Antibody Fv against lysozyme: design notes

The target was a lysozyme from Alphaproteobacteria, and the sequence may be one domain of it: MSESACEDLLVADLPRYEQAVCRLISVPLSDPCFDALVSFTFNLGEGALQASTLRRLINAGRLDDCGSQFDRWVFAGARKLPGLVARRAAERAMWEMGLP
The starting binder was an antibody Fv, with HC for its heavy chain and LC for its light chain, each numbered sequentially: VH: EVQLVESGGGLVQPGGSLRLSCAASGFTFSDYSMTWVRQAPGKGLEWVSVIDKDGSTNYADSVKGRFTISRHNSKNTLFLQMNSLRAEDTAVYYCARLFPMYSMDVWGQGTTVTVSS VL: DIQMTQSPSSLSASVGDRVTITCRASQSVDYIVNWYQQKPGKAPKLLIFAADELFTGAPSRFSGSGSGTDFTLTISSLQPEDFATYYCQQTYELPPLTFGQGTKLEIK
All structures and all binding outcomes in these notes were computed by a structure prediction model; none was measured in an assay.

Round 1 was LC Y92N, in CDR-L3, made on the starting design. The verdict on Y92N was unchanged predicted binding, so the start stayed the running best. The mutation swapped a large aromatic side chain for a small polar one. Neither version was placed confidently on the target, so there were no reliable contacts to explain the result.

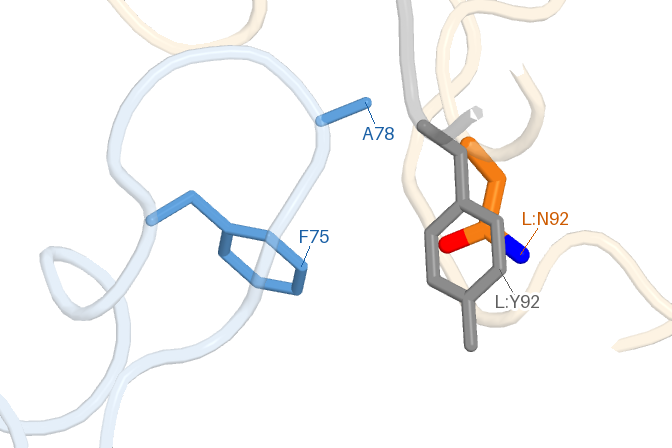
LC Y92N, with the old side chain in gray, the new one in orange and target residues F75 and A78 in blue. In every panel, a dashed line is a polar contact in that particular model; the text follows the consensus of the predictions, so the two can differ.

Round 2 was LC E53Y, in CDR-L2, again on the starting design. Predicted binding after E53Y was weaker, and the start was kept. An acid had become a neutral aromatic, so a lost negative charge may have mattered. With no confident placement before or after, that stayed a guess.

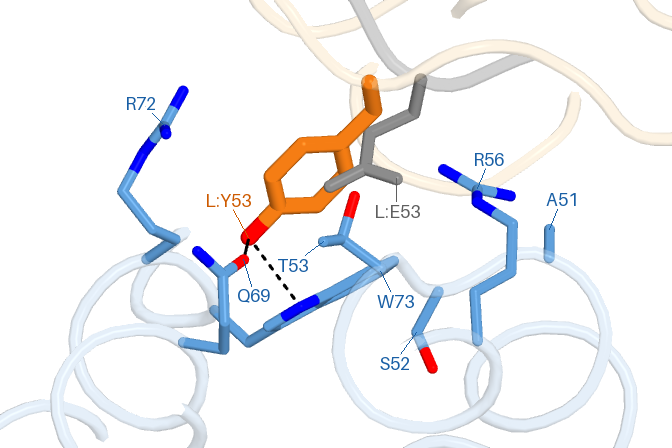
LC E53Y, drawn with target residues A51, S52, T53, R56, Q69, R72 and W73.

Round 3 was LC E53W, at the same CDR-L2 position of the starting design. The model suggested that E53W left affinity for the target lower than before, and the start remained the running best. Tryptophan also removes the acid's charge, and it adds more bulk than tyrosine. The placement was again too uncertain to show which of these counted.

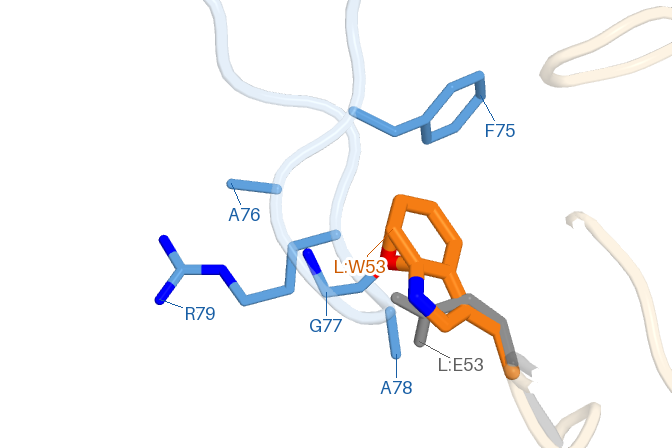
LC E53W, with the old binder laid onto the new pose, near target residues F75, A76, G77, A78 and R79.

Round 4 combined HC K53R in CDR-H2, HC P100A in CDR-H3 and LC Y31D in CDR-L1. Per the model, the three together probably lowered affinity for the target, so none was carried forward. K53R kept a positive charge, P100A removed a rigid proline, and Y31D replaced an aromatic with an acid. No confident contacts existed on either side of the change, and the share of each mutation could not be separated.

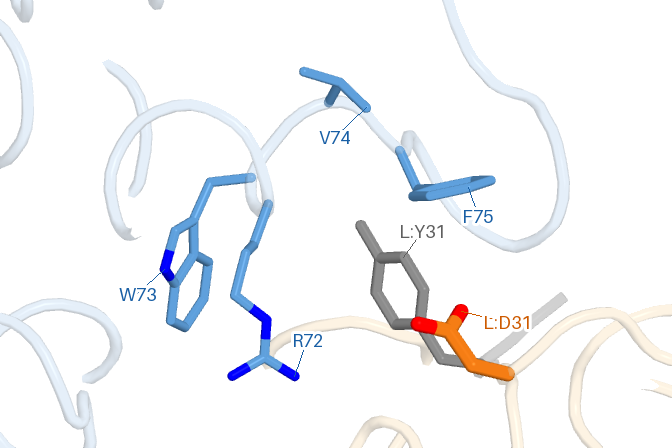
LC Y31D from the triple change, with target residues R72, W73, V74 and F75.

Round 5 paired LC A50D in CDR-L2 with LC T91Q in CDR-L3. The verdict on A50D with T91Q was reduced predicted binding, and the start was still the design to beat. One mutation added a negative charge and the other a longer polar side chain. Without a trustworthy pose, the contacts gave no reason for the drop, nor could either mutation be blamed alone.

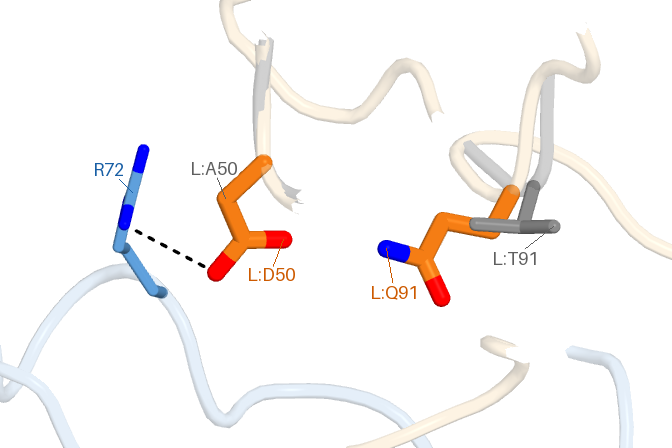
LC A50D and T91Q, with the old binder laid onto the new pose, beside target residue R72.

Round 6 paired HC F99E with HC Y102W, both in CDR-H3. Predicted binding after F99E with Y102W was stronger, and the pair became the running best. Contacts could now be read: HC E99 lay only lightly against target L44, G47 and A48, while HC W102 packed against target G77. The broad aromatic surface of tryptophan may have helped, but the two mutations came together and neither earned the credit alone.

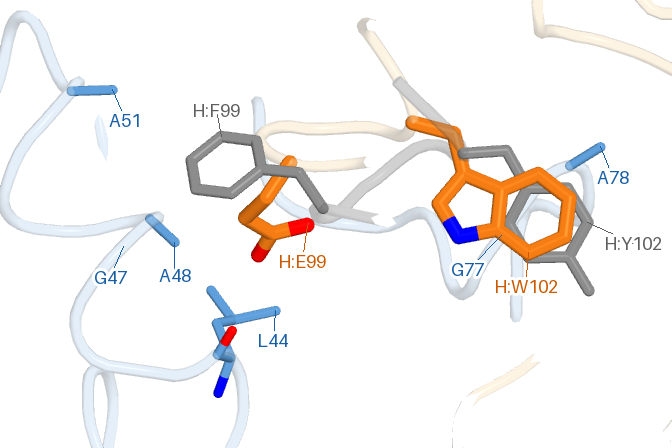
HC F99E and Y102W, shown with target residues L44, G47, A48, A51, G77 and A78.

Round 7 changed three neighbors in CDR-H3: HC E99F, P100V and M101F. The model suggested that the trio left affinity for the target higher than before, and it became the running best. HC F99 packed against target G47 and A48, where E99 had made only slight contact. HC P100 had touched target A51 and W73; V100 kept W73. HC M101 had packed on target R72 and W73, and F101 packed on W73 and F75. Elsewhere, LC E53 gained a hydrogen bond to the backbone of target T53, LC T56 packed on target Q50, and HC D31 lost a salt bridge with target R16. More nonpolar and aromatic contact was a likely reason, though it could not be assigned to one mutation.

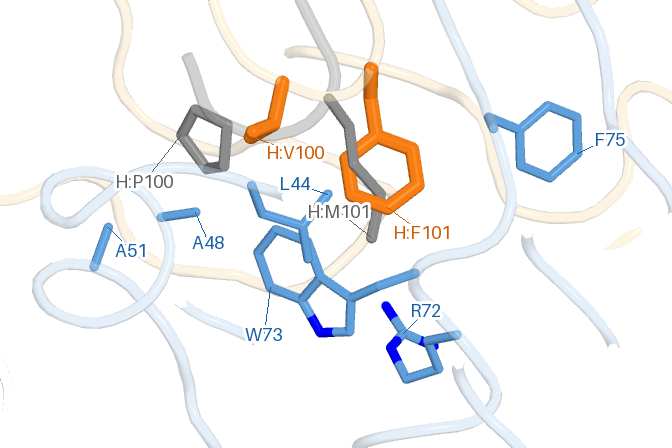
HC M101F and P100V, with target residues L44, A48, A51, R72, W73 and F75.

Round 8 was LC T91M, in CDR-L3. Per the model, T91M probably lowered affinity for the target, and the round 7 design was kept. LC T91 had lain lightly against target G77 and A78, whereas M91 packed more firmly on A78. HC F99 also picked up contact with target A51. The contacts looked fuller, not poorer, so they did not explain the loss.

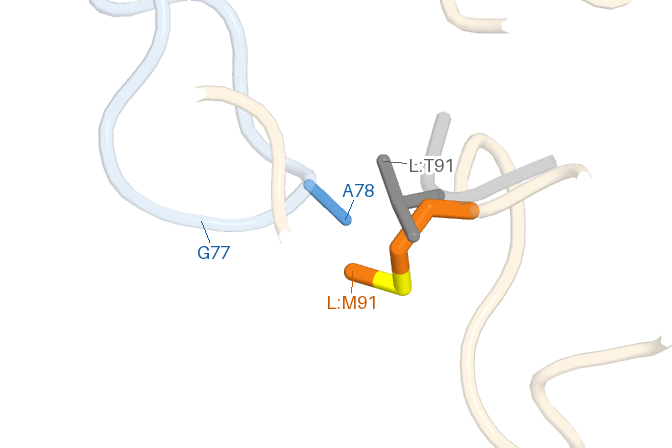
LC T91M, with target residues G77 and A78.

Round 9 was HC F101W, in CDR-H3. The verdict on F101W was greatly reduced predicted binding, and F101 stayed in the running best. F101 had packed against target W73 and F75; with W101 the confident placement was lost altogether. Both side chains are aromatic, so the extra size of tryptophan was the likelier problem.

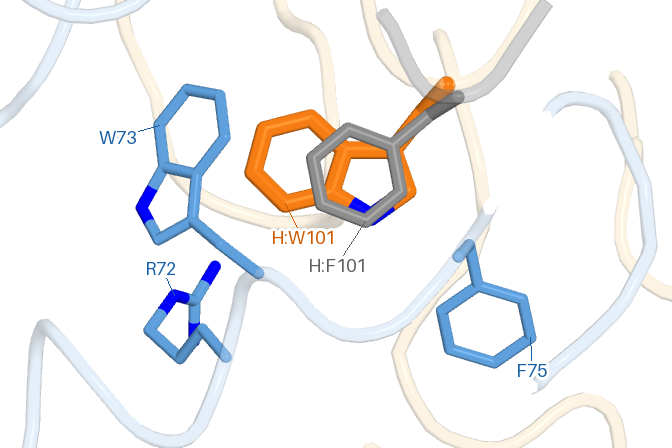
HC F101W, with target residues R72, W73 and F75.

Round 10 was LC I32L, in CDR-L1. Predicted binding after I32L was weaker, and I32 was retained. Both side chains packed on target F75, and they are equally greasy and the same size. The differences lay nearby: LC E53 lost its salt bridge with target R56 and LC Y92 lost its packing on F75, while HC F99 gained contact with target A51. The altered branching of leucine may have disturbed these neighbors.

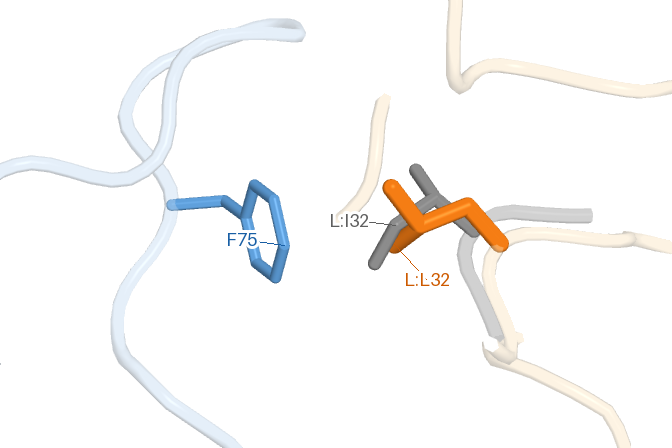
LC I32L, with target residue F75.

Round 11 was HC F99T, in CDR-H3. The model suggested that F99T left affinity for the target far lower than before, so F99 stayed. F99 had packed on target G47 and A48, and no confident placement survived with T99. A small, partly polar threonine probably could not replace the phenyl ring's nonpolar surface.

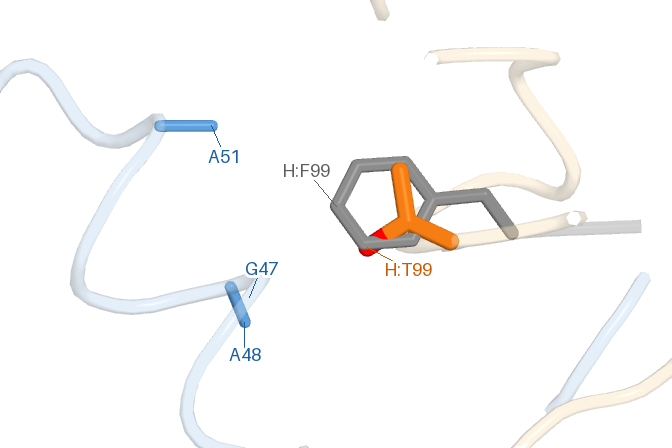
HC F99T, with target residues G47, A48 and A51.

Round 12 combined HC F99L in CDR-H3 with LC Y92I and LC L94M in CDR-L3. Per the model, the three together probably lowered affinity for the target by a wide margin, and the round 7 design still stood. Before the change, HC F99 packed on target G47 and A48, LC Y92 on target F75, and LC L94 on target A78. Afterward no confident contacts remained. Two aromatic rings were lost at once, a plausible cause, but the mutations were not tested apart.

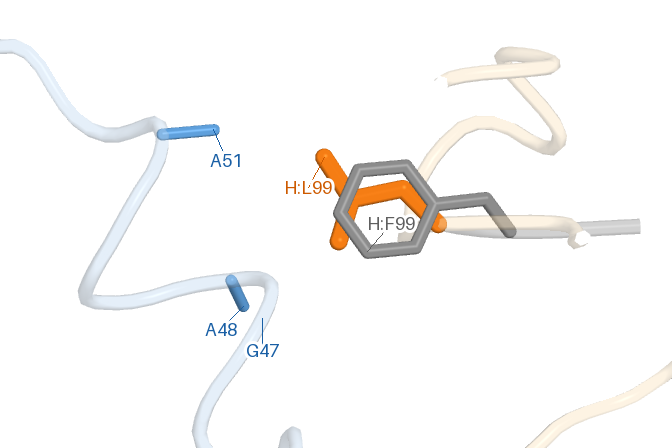
HC F99L from the triple change, with target residues G47, A48 and A51.

Round 13 was LC E53Y, in CDR-L2, now on the round 7 design. The verdict on E53Y was reduced predicted binding, and E53 was kept. E53 had hydrogen-bonded to both the side chain and the backbone of target T53 and formed salt bridges with target R56 and R72. Y53 instead packed on target S52, R72 and W73 and hydrogen-bonded to Q69, R72 and W73. LC T56 lost its packing on target Q50. Many new contacts appeared, yet they probably did not make up for losing a negative charge beside two arginines.

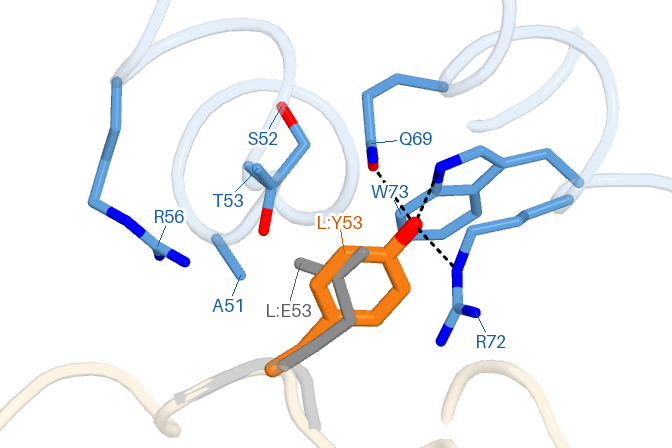
LC E53Y on the later design, with target residues A51, S52, T53, R56, Q69, R72 and W73.

Round 14 was LC D52A, also in CDR-L2. Predicted binding after D52A was stronger, and the mutation was carried forward. D52 had formed a salt bridge with target R72; A52 made only light contact with target T53, R56 and R72. LC E53 also lost its salt bridge with target R56. The contacts alone would have argued the other way, so the reason for the gain stayed open.

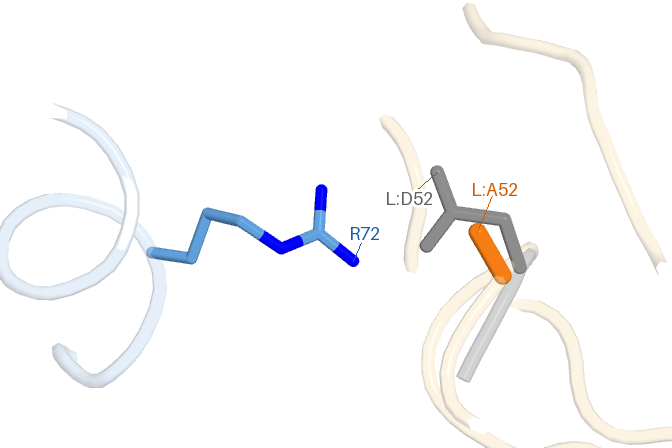
LC D52A, with target residue R72.

Round 15 was LC F55Q, in CDR-L2. The model suggested that F55Q left affinity for the target about where it was, so the round 14 design remained the running best. Both F55 and Q55 sat lightly against target A51, and LC E53 gained packing on target W73. A side chain with so little contact probably had little to lose by becoming polar.

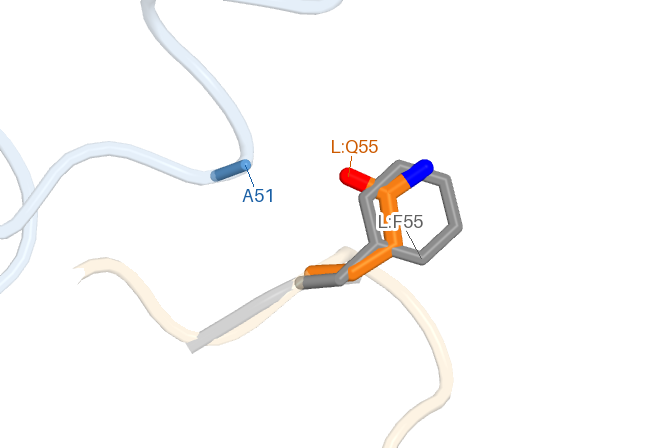
LC F55Q, with target residue A51.

Round 16 was LC I32F, in CDR-L1. Per the model, I32F probably lowered affinity for the target sharply, and I32 was kept again. I32 had packed on target F75, but no confident placement remained with F32. The bulkier aromatic ring may not have fitted where isoleucine did.

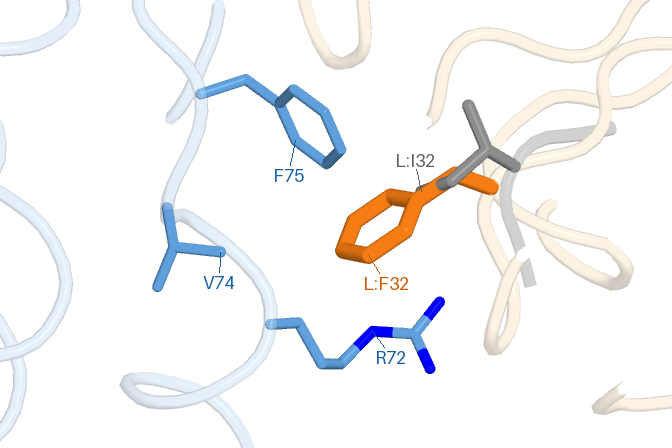
LC I32F, with target residues R72, V74 and F75.

Round 17 was HC W102Y, in CDR-H3, which restored the starting residue at that position. The verdict on W102Y was improved predicted binding, and Y102 entered the running best. Both W102 and Y102 packed on target G77 and A78, and LC E53 gained packing on target W73. The smaller aromatic ring may have suited these two small residues better.

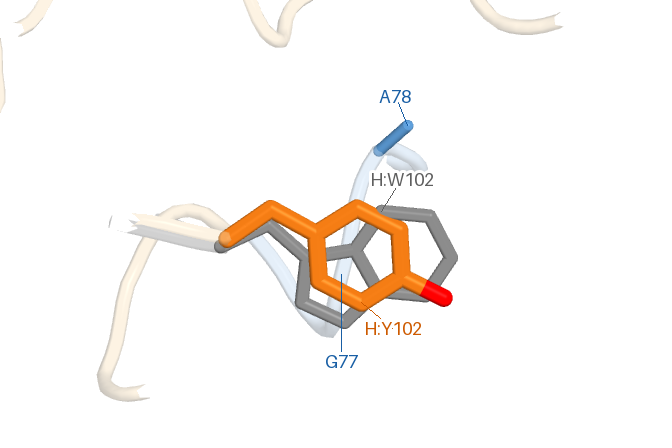
HC W102Y, with target residues G77 and A78.

Round 18 was HC V100F, in CDR-H3. Predicted binding after V100F was much weaker, and V100 stayed. V100 had packed on target W73 alone; F100 packed on W73, G47 and A48. Meanwhile HC F99 lost its packing on G47 and A48, and LC E53 lost its packing on W73. The larger ring probably displaced F99 from its own contacts.

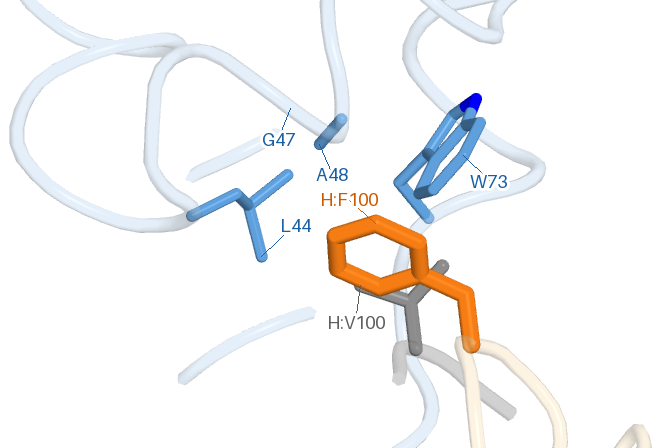
HC V100F, with target residues L44, G47, A48 and W73.

The round 17 design finished as the overall best, with predicted binding far stronger than the start's. F99 and Y102 had returned to their starting identities, so only HC P100V, HC M101F and LC D52A separated the two: VH: EVQLVESGGGLVQPGGSLRLSCAASGFTFSDYSMTWVRQAPGKGLEWVSVIDKDGSTNYADSVKGRFTISRHNSKNTLFLQMNSLRAEDTAVYYCARLFVFYSMDVWGQGTTVTVSS VL: DIQMTQSPSSLSASVGDRVTITCRASQSVDYIVNWYQQKPGKAPKLLIFAAAELFTGAPSRFSGSGSGTDFTLTISSLQPEDFATYYCQQTYELPPLTFGQGTKLEIK

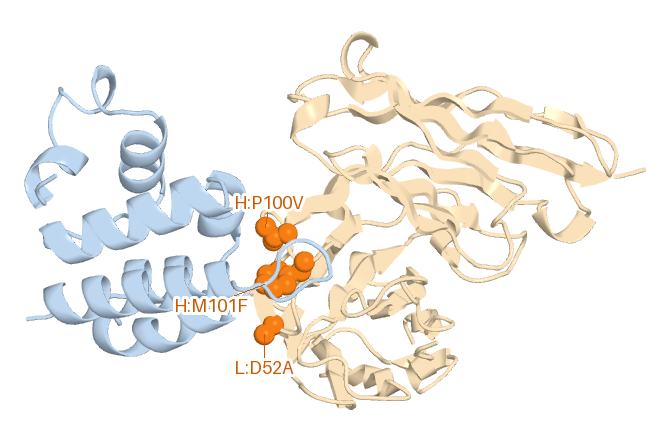
The whole final complex, with the target in pale blue, the binder in pale orange and the side chains that differ from the start as orange spheres.

The predictions favored a binder that covers this target's nonpolar surface with CDR-H3 and meets its arginines with an acid from CDR-L2. HC F99 belonged against target G47 and A48: threonine there was far worse, and leucine did badly within a triple change. HC V100 favored a compact nonpolar side chain against target W73, since phenylalanine crowded its neighbor. HC F101 favored phenylalanine against W73 and F75, not the larger tryptophan. HC Y102 favored tyrosine over tryptophan against G77 and A78.

On the light chain, I32 favored isoleucine against target F75; leucine was worse and phenylalanine far worse. E53 favored its acid, which in the final model paired with target R72 and hydrogen-bonded to T53; tyrosine lost on two backgrounds and tryptophan on one. A second acid next to it was not favored, as D52A showed. LC Y31 packed on R72, LC F49 on A51 and W73, and LC Y92 on F75, while the backbone of LC A50 hydrogen-bonded to R72. Their side chain needs were less certain, because changes there were untested, made in combination or, for Y92N, judged without a confident pose. The main things to avoid were oversized rings at HC 100, HC 101 and LC 32, loss of the ring at HC 99, and loss of the acid at LC 53. Added contacts alone were a poor guide, as T91M and V100F both showed.